# Side-chain swaps in a nanobody against an ABM domain protein

A lone tryptophan stands out among the charged and aliphatic residues of a mostly helical site on an ABM domain-containing protein from Bacteria candidate phyla. A nanobody facing this site was altered in steps, each compared with the best design so far, called the parent. All structures and outcomes below were computed, and none was checked by experiment.

Target sequence: MKTPMFASIRKYSGAPTLVEELVKRQDEIKSLLGPIRGFHAYYLLKSSDGALSMTVCEDRAGVEESNRVAATWLKDKLPTFANRAPEITIGELQIHLNGQPVTINA

Starting nanobody sequence: QVQLVESGGGLVQAGGSLRLSCAASGFTSRILPFWWYRQAPGKEREWVAAIQVSGGGTWYADSVKGRFTISRDNAKNTVYLQMNSLKPEDTAVYYCNVLVMDRNGDYSFYWGQGTQVTVSA

In silico complex, binder last:
């Protein structure tokens, strides 16, 4: 039994303060993406000139929906960052490995 | 097509309560979240709370956690914001906002006209 997961990577260039604005709105973003059917995970990375985000869903339709929802949200809520579309890469997730929890010492 | 009508705003003393309503109509698909935002004079609009159409998810801004409760009556297509322990800092125009998917699979946000909430010291 296998359900291939998909990831969409969105690269935002020329947007050095976008990550800061998105981090402020973390719970709002959770409320936006969480309802997407098959939504699994969201990651936001700070890059040298902007941001890179990755959304993982249980199927390709979910990540494609996340791209439309993210673009619509950005245009409505942070329009100064919506003037350049991100570079989008979609792929089937082939390897997913979890690390170990960090051991906390007293 | 999609219409959002807020109501329930008014003047209230600090420590008081108000319940806002957002009545929604004109949808072709209904499985979408609702948001409340507010905007005080001279400030940027800020997010307050959200509710998922199904599955019961609710989310709150830190400034209102424990004081505000968002809820939904699916039969009436209405979302509520119960605001308790109100503070002067809660004074703002409150807007409801919804994300709607059309028949082509395209998403759009819709905004209500807003309702004024004024909290006096």
């Amino acid at each position: 039994m296998k359900t291939p997961m998909f990831a969409s990577i969105r690269k935002y260039s020329g947007a050095p303060t976008l990550v800061e604005e998105l981090v402020k709105r973390q719970d709002e973003i959770k409320s936006l993406l969480g309802p997407i059917r098959g939504f699994h995970a969201y990651y936001l990375l700070k890059s040298s000139d902007g941001a890179l985000s990755m959304t993982v869903c249980e199927d390709r339709a979910g990540v494609e929906e996340s791209n439309r929802v993210a673009a619509t949200w950005l245009k409505d809520k942070l329009p100064t960052f919506a003037n350049r579309a991100p570079e989008i890469t979609i792929g089937e997730l082939q390897i997913h490995l979890n690390g170990q929890p960090v051991t906390i010492n007293a | 097509q999609v219409q959002l009508v807020e109501s329930g705003g008014g003047l209230v003393q600090a420590g008081g309560s108000l319940r806002l309503s957002c009545a929604a109509s004109g949808f072709t698909s209904r499985i979408l979240p609702f948001w409340w935002y507010r905007q005080a004079p001279g400030k940027e609009r800020e997010w307050v709370a959200a509710i998922q159409v199904s599955g019961g998810g609710t989310w709150y801004a830190d400034s209102v956690k424990g004081r505000f409760t968002i809820s939904r009556d699916n039969a009436k297509n209405t979302v509520y914001l119960q605001m308790n322990s109100l503070k002067p800092e809660d004074t703002a125009v409150y807007y409801c906002n919804v994300l709607v998917m059309d028949r082509n699979g395209d998403y759009s946000f819709y905004w209500g006209q807003g309702t004024q909430v004024t909290v006096s010291a």

Numbering runs sequentially along each chain rather than following an antibody scheme. Every swap was in the nanobody.

## 1. Gly57Arg

Gly57, in CDR2, had no lasting contact with the target. The arginine variant ranked higher and became the parent. Arg57 only grazed the target's Gly34, which hardly explains the gain; replacing a flexible glycine may have steadied the loop.

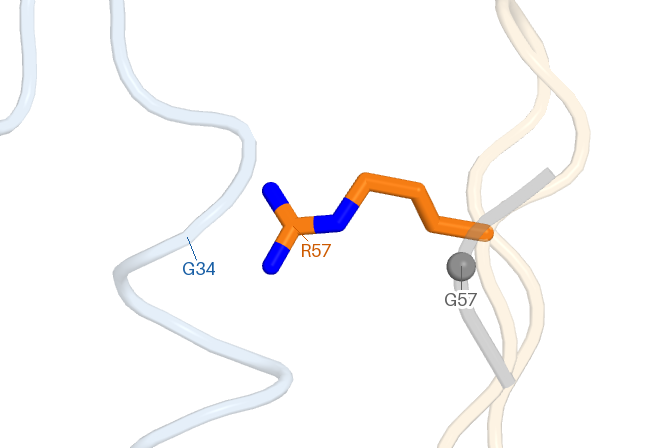
Gly57Arg near Gly34, with the old side chain in gray, the new one in orange and target residues in blue. Only one of the repeated predictions is pictured each time, with dashes for its possible hydrogen bonds; some don't hold up in repeat predictions, and the text doesn't count them.

## 2. Gln52Leu

Gln52, also in CDR2, rested against the target's Pro35. Leucine ranked lower and was dropped. It touched the same proline, so the contacts offer no explanation, though a polar side chain may suit this spot better.

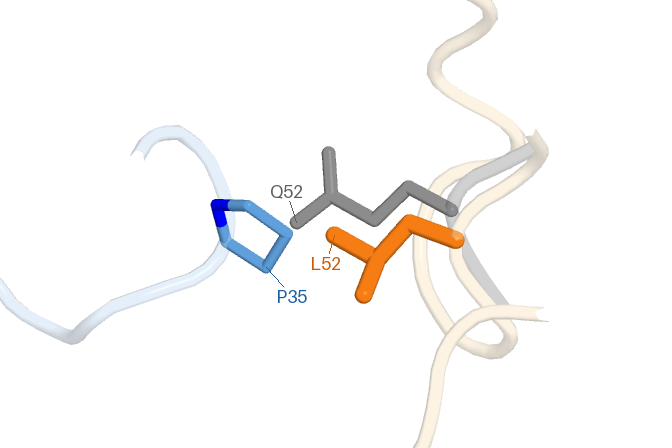
Gln52Leu beside the target's Pro35.

## 3. Pro33Ser, Trp59Val and Phe109Tyr

Pro33 in CDR1 touched the target's Pro35, Trp59 in CDR2 covered Lys30, Ser31 and Pro35, and Phe109 in CDR3 lay against Thr72, Trp73 and Asp76. The variant ranked lower, so the parent stayed. Tyr109 kept the phenylalanine's partners, but Ser33 lost contact and Val59 reached only Ser31. The smaller covered surface was a plausible cause, although no swap was isolated.

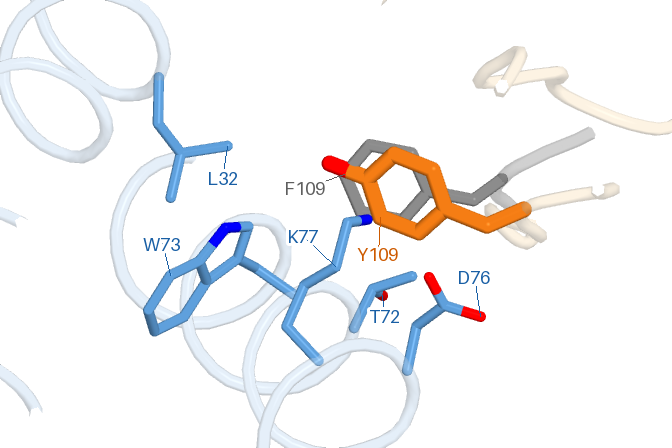
Phe109Tyr with the target's Leu32, Thr72, Trp73, Asp76 and Lys77.

## 4. Leu99Glu, Tyr107Lys and Ser108Arg

In CDR3, Leu99 touched the target's Val69, and Ser108 brushed Thr72. Tyr107 hydrogen-bonded to Glu65 and lay along Arg68, Val69 and Thr72. This combination ranked far lower and was discarded. No reliable placement on the target emerged, perhaps because charged groups were poorly tolerated against the nonpolar Val69.

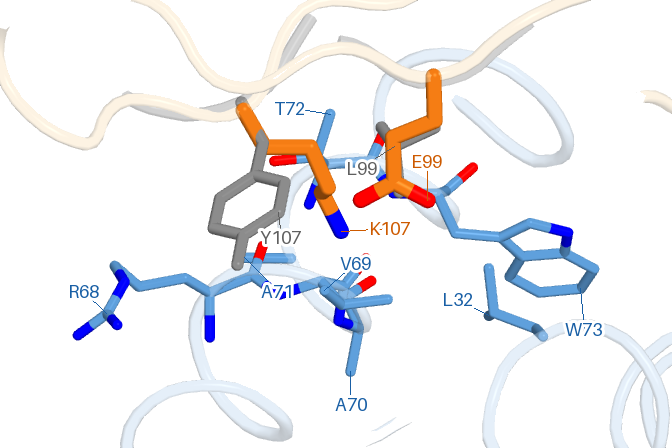
Tyr107Lys and Leu99Glu, laid onto the parent's pose, near the target's Arg68, Val69, Thr72 and Trp73.

## 5. Pro33Ser, Gln52Ser and Ser108Lys

Pro33 and Gln52 both met the target's Pro35, while Ser108 sat at the edge of Thr72. The result ranked higher, and all three swaps were carried forward. Ser33 lost contact, Ser52 still met Pro35, and Lys108 remained peripheral. The nanobody's Trp35 gave up a hydrogen bond to Ser31 but settled against the target's Glu28, Ser31 and Trp73, while Leu99 slipped off Val69. Smaller neighbors may have let Trp35 sit more closely, but no single swap could be credited.

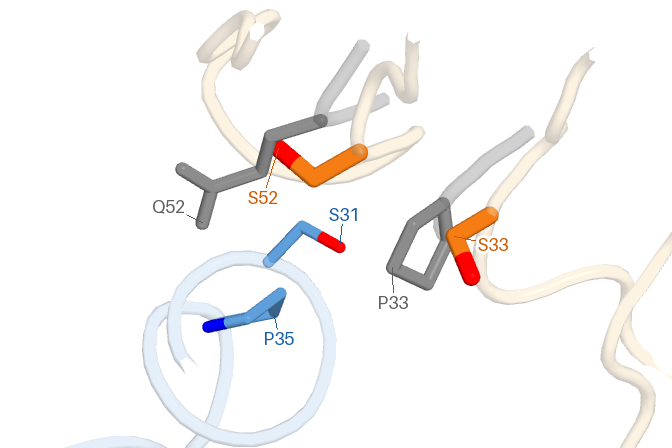
Gln52Ser and Pro33Ser near the target's Ser31 and Pro35.

## 6. Trp59Leu and Phe109Met

Trp59 now spanned the target's Lys30, Ser31, Gly34 and Pro35, and Phe109 still met Thr72, Trp73 and Asp76. Swapping both gave a design that ranked far lower and was not kept. Leu59 reached Asp27 but left Gly34 and Pro35, Met109 lost Thr72, and the nanobody's Trp35 parted from Trp73. Aliphatic chains probably could not cover these surfaces as flat rings did.

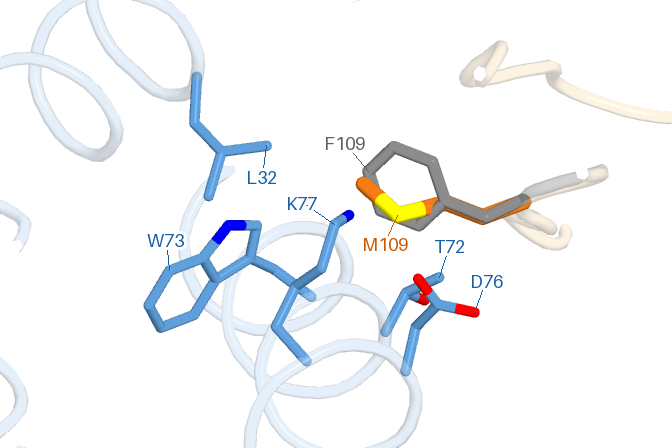
Phe109Met with the target's Leu32, Thr72, Trp73, Asp76 and Lys77.

## 7. Met101Arg

Met101, in CDR3, made no persistent target contact. With arginine there, the design ranked about level with the parent, which was retained. Arg101 lay near the target's like-charged Arg68 and formed no salt bridge, so it apparently had little to offer.

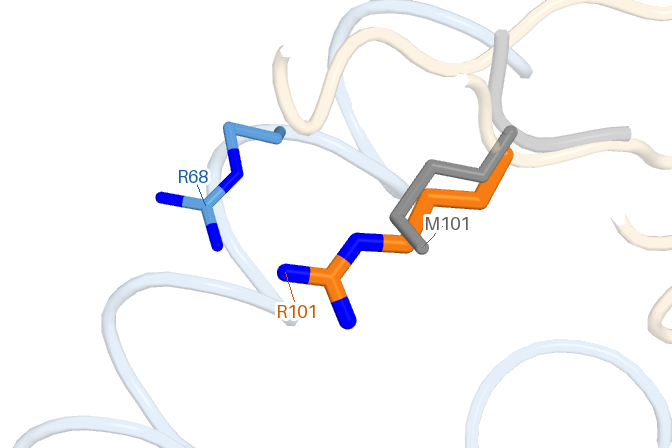
Met101Arg near the target's Arg68.

## 8. Tyr107Ser and Phe109Trp

Tyr107 ran along the target helix from Glu65 to Thr72, and Phe109 continued over Trp73 to Asp76. The pair of swaps ranked far lower and was set aside. Ser107 hydrogen-bonded to Thr72 but gave up the tyrosine's broad contact. Trp109 additionally reached Leu32, while the nanobody's Trp35 lost Trp73. Too little bulk at 107, too much at 109, or both could have been responsible.

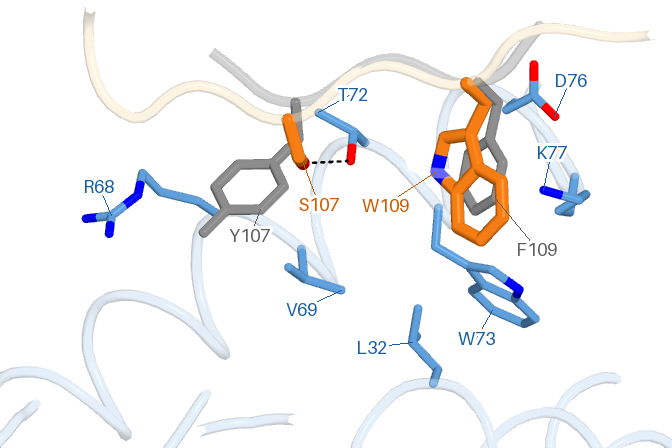
Phe109Trp and Tyr107Ser with the target's Leu32, Arg68, Val69, Thr72, Trp73 and Asp76.

## 9. Ala50Val, Arg57His and Tyr107Trp

Ala50 in CDR2 skimmed the target's Ser31, Arg57 by now hydrogen-bonded to the Gly34 backbone, and Tyr107 lay on the helix, bonded to Glu65. The parent stayed, as this variant ranked far lower. Val50 added no contact, His57 made none, and Trp107 lost Arg68 and the hydrogen bond to Glu65. The nanobody's Trp35 and Trp59 also left Trp73 and Lys30, respectively, suggesting that added bulk had disturbed the wider fit.

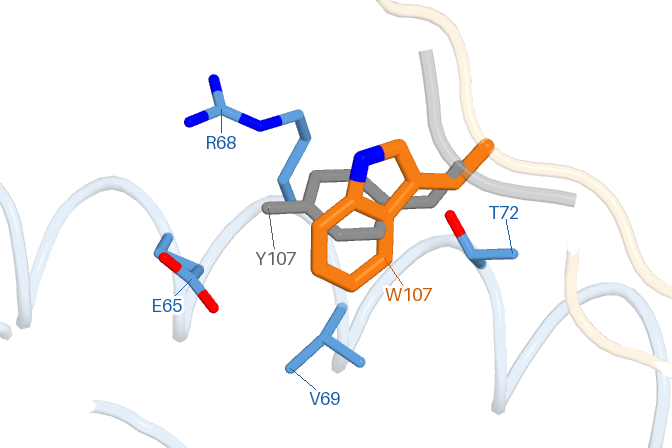
Tyr107Trp with the target's Glu65, Arg68, Val69 and Thr72.

## 10. Met101Arg and Tyr107Leu

Met101 still lacked a partner, while Tyr107 held the target's Glu65 and covered Arg68, Val69 and Thr72. Together the swaps ranked higher, giving a new parent. Leu107 kept Arg68, Val69 and Thr72 but released Glu65, which formed a salt bridge with Arg101 despite the nearby Arg68. Because Met101Arg alone had changed little, the shorter leucine probably made room for this pairing. Leucine was not tried alone, so its own share remained unknown.

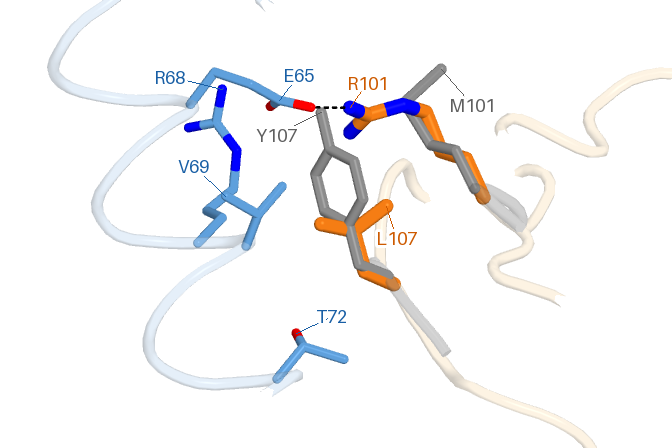
Tyr107Leu and Met101Arg with the target's Glu65, Arg68, Val69 and Thr72.

## 11. Trp59Ser, Leu107Ser and Phe109Trp

Trp59 covered the target from Lys30 to Pro35, Leu107 sat over Val69 and its neighbors, and Phe109 met Trp73. The variant ranked far lower and was abandoned. It had no dependable docked position, plausibly because the serines removed nonpolar surface from both target helices at once.

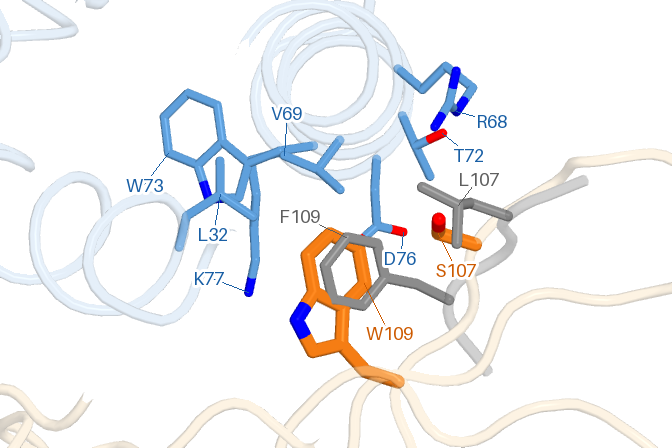
Phe109Trp and Leu107Ser with the target's Leu32, Arg68, Val69, Thr72, Trp73 and Asp76.

## 12. Trp35Ser, Trp59His and Phe109Gln

Trp35 in CDR1 bridged the target's Glu28, Ser31, Leu32 and Trp73, with Trp59 reaching Pro35 and Phe109 sharing Trp73. This design ranked far lower, leaving the parent in place. Its position on the target was uncertain, most likely because smaller, polar side chains had replaced much of the aromatic core.

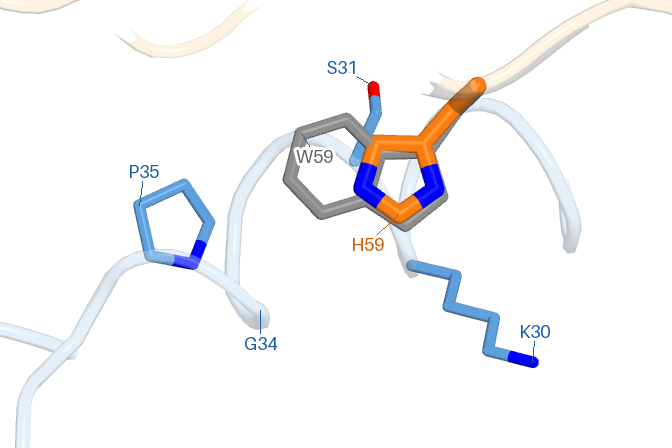
Trp59His, laid onto the parent's pose, with the target's Lys30, Ser31, Gly34 and Pro35.

## 13. Phe109Glu

Phe109 lay against the target's Thr72, Trp73 and Asp76. Glutamate alone ranked far lower and was not adopted. No credible arrangement of the complex remained. The swap took a ring away from Trp73 and would have put a negative charge beside Asp76, and either could explain the fall.

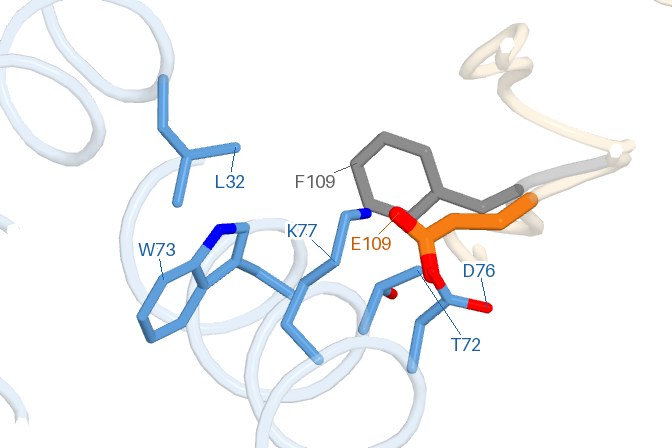
Phe109Glu, laid onto the parent's pose, with the target's Leu32, Thr72, Trp73, Asp76 and Lys77.

## 14. Ala50Asp, Arg101Ser and Phe109Leu

Ala50 lightly touched the target's Ser31, Arg101 paired with Glu65, and Phe109 lay against Trp73. The combination ranked far lower and went no further. The nanobody could not be placed reliably. A new charge in a tight space, the missing salt bridge and the missing ring were all possible causes.

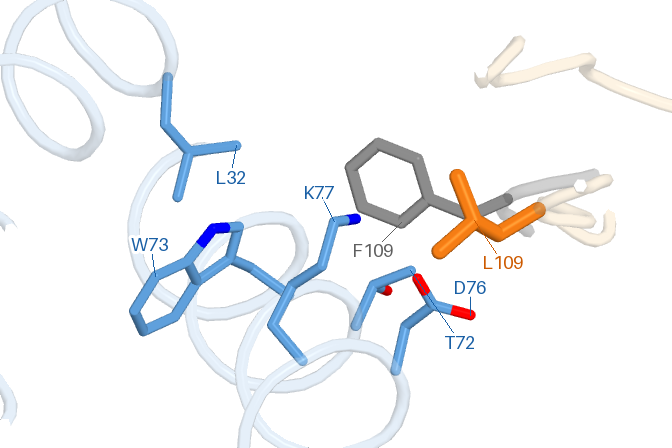
Phe109Leu, laid onto the parent's pose, with the target's Leu32, Thr72, Trp73, Asp76 and Lys77.

## 15. Ser52Pro, Leu99Asn and Phe109Leu

Ser52 met the target's Pro35, Leu99 just reached Thr72, and Phe109 covered Thr72, Trp73 and Asp76. The parent was kept after this variant ranked far lower. Pro52 still touched Pro35, Asn99 made no steady contact, and Leu109 missed Trp73. Losing that aromatic contact may have mattered, though proline could also have strained CDR2.

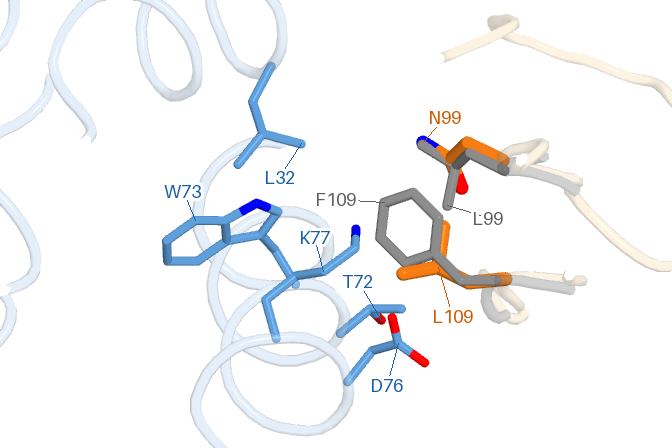
Phe109Leu and Leu99Asn near the target's Leu32, Thr72, Trp73, Asp76 and Lys77.

## 16. Arg57Asp

Arg57 donated a hydrogen bond to the backbone of the target's Gly34. Aspartate ranked about the same and was not carried forward. Asp57 had no lasting contact, suggesting that neither the bond nor the positive charge mattered much.

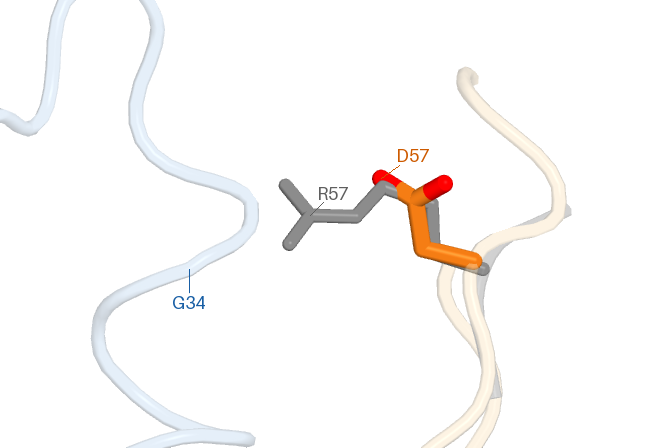
Arg57Asp near the target's Gly34.

## What the predictions favored

The best design came from step 10 and ranked far higher than the start, with a confidently predicted interface. It carried Pro33Ser, Gln52Ser, Gly57Arg, Met101Arg, Tyr107Leu and Ser108Lys.

Final nanobody sequence: QVQLVESGGGLVQAGGSLRLSCAASGFTSRILSFWWYRQAPGKEREWVAAISVSGGRTWYADSVKGRFTISRDNAKNTVYLQMNSLKPEDTAVYYCNVLVRDRNGDLKFYWGQGTQVTVSA

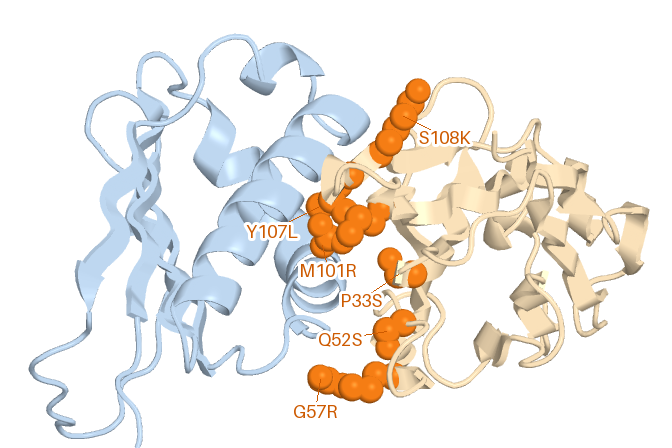
The final complex, with the target in pale blue, the nanobody in pale orange and side chains differing from the start as orange spheres.

The predictions favored an aromatic core on the nanobody: Trp35 across the target's Leu32 and Trp73, Trp59 over Ser31 and Pro35, and Phe109 against Trp73. Every variant altering these ranked lower, although only Phe109Glu was tried alone. In the framework, which was never varied, Tyr37 and Trp111 hydrogen-bonded to the target's Glu28 and Asp76, and Trp47 lay on Asp27 and Glu28.

Around that core, the predictions favored a medium-sized nonpolar residue at nanobody position 107 over the target's Val69, paired with arginine at 101 for Glu65. Small serines at 33 and 52 were favored as part of a combination, while 57 tolerated either charge. The changes to avoid were leucine at 52, negative charge at 109 and, on the evidence of combined swaps, charged residues facing Val69, serine or tryptophan at 107, and smaller side chains in place of the core rings.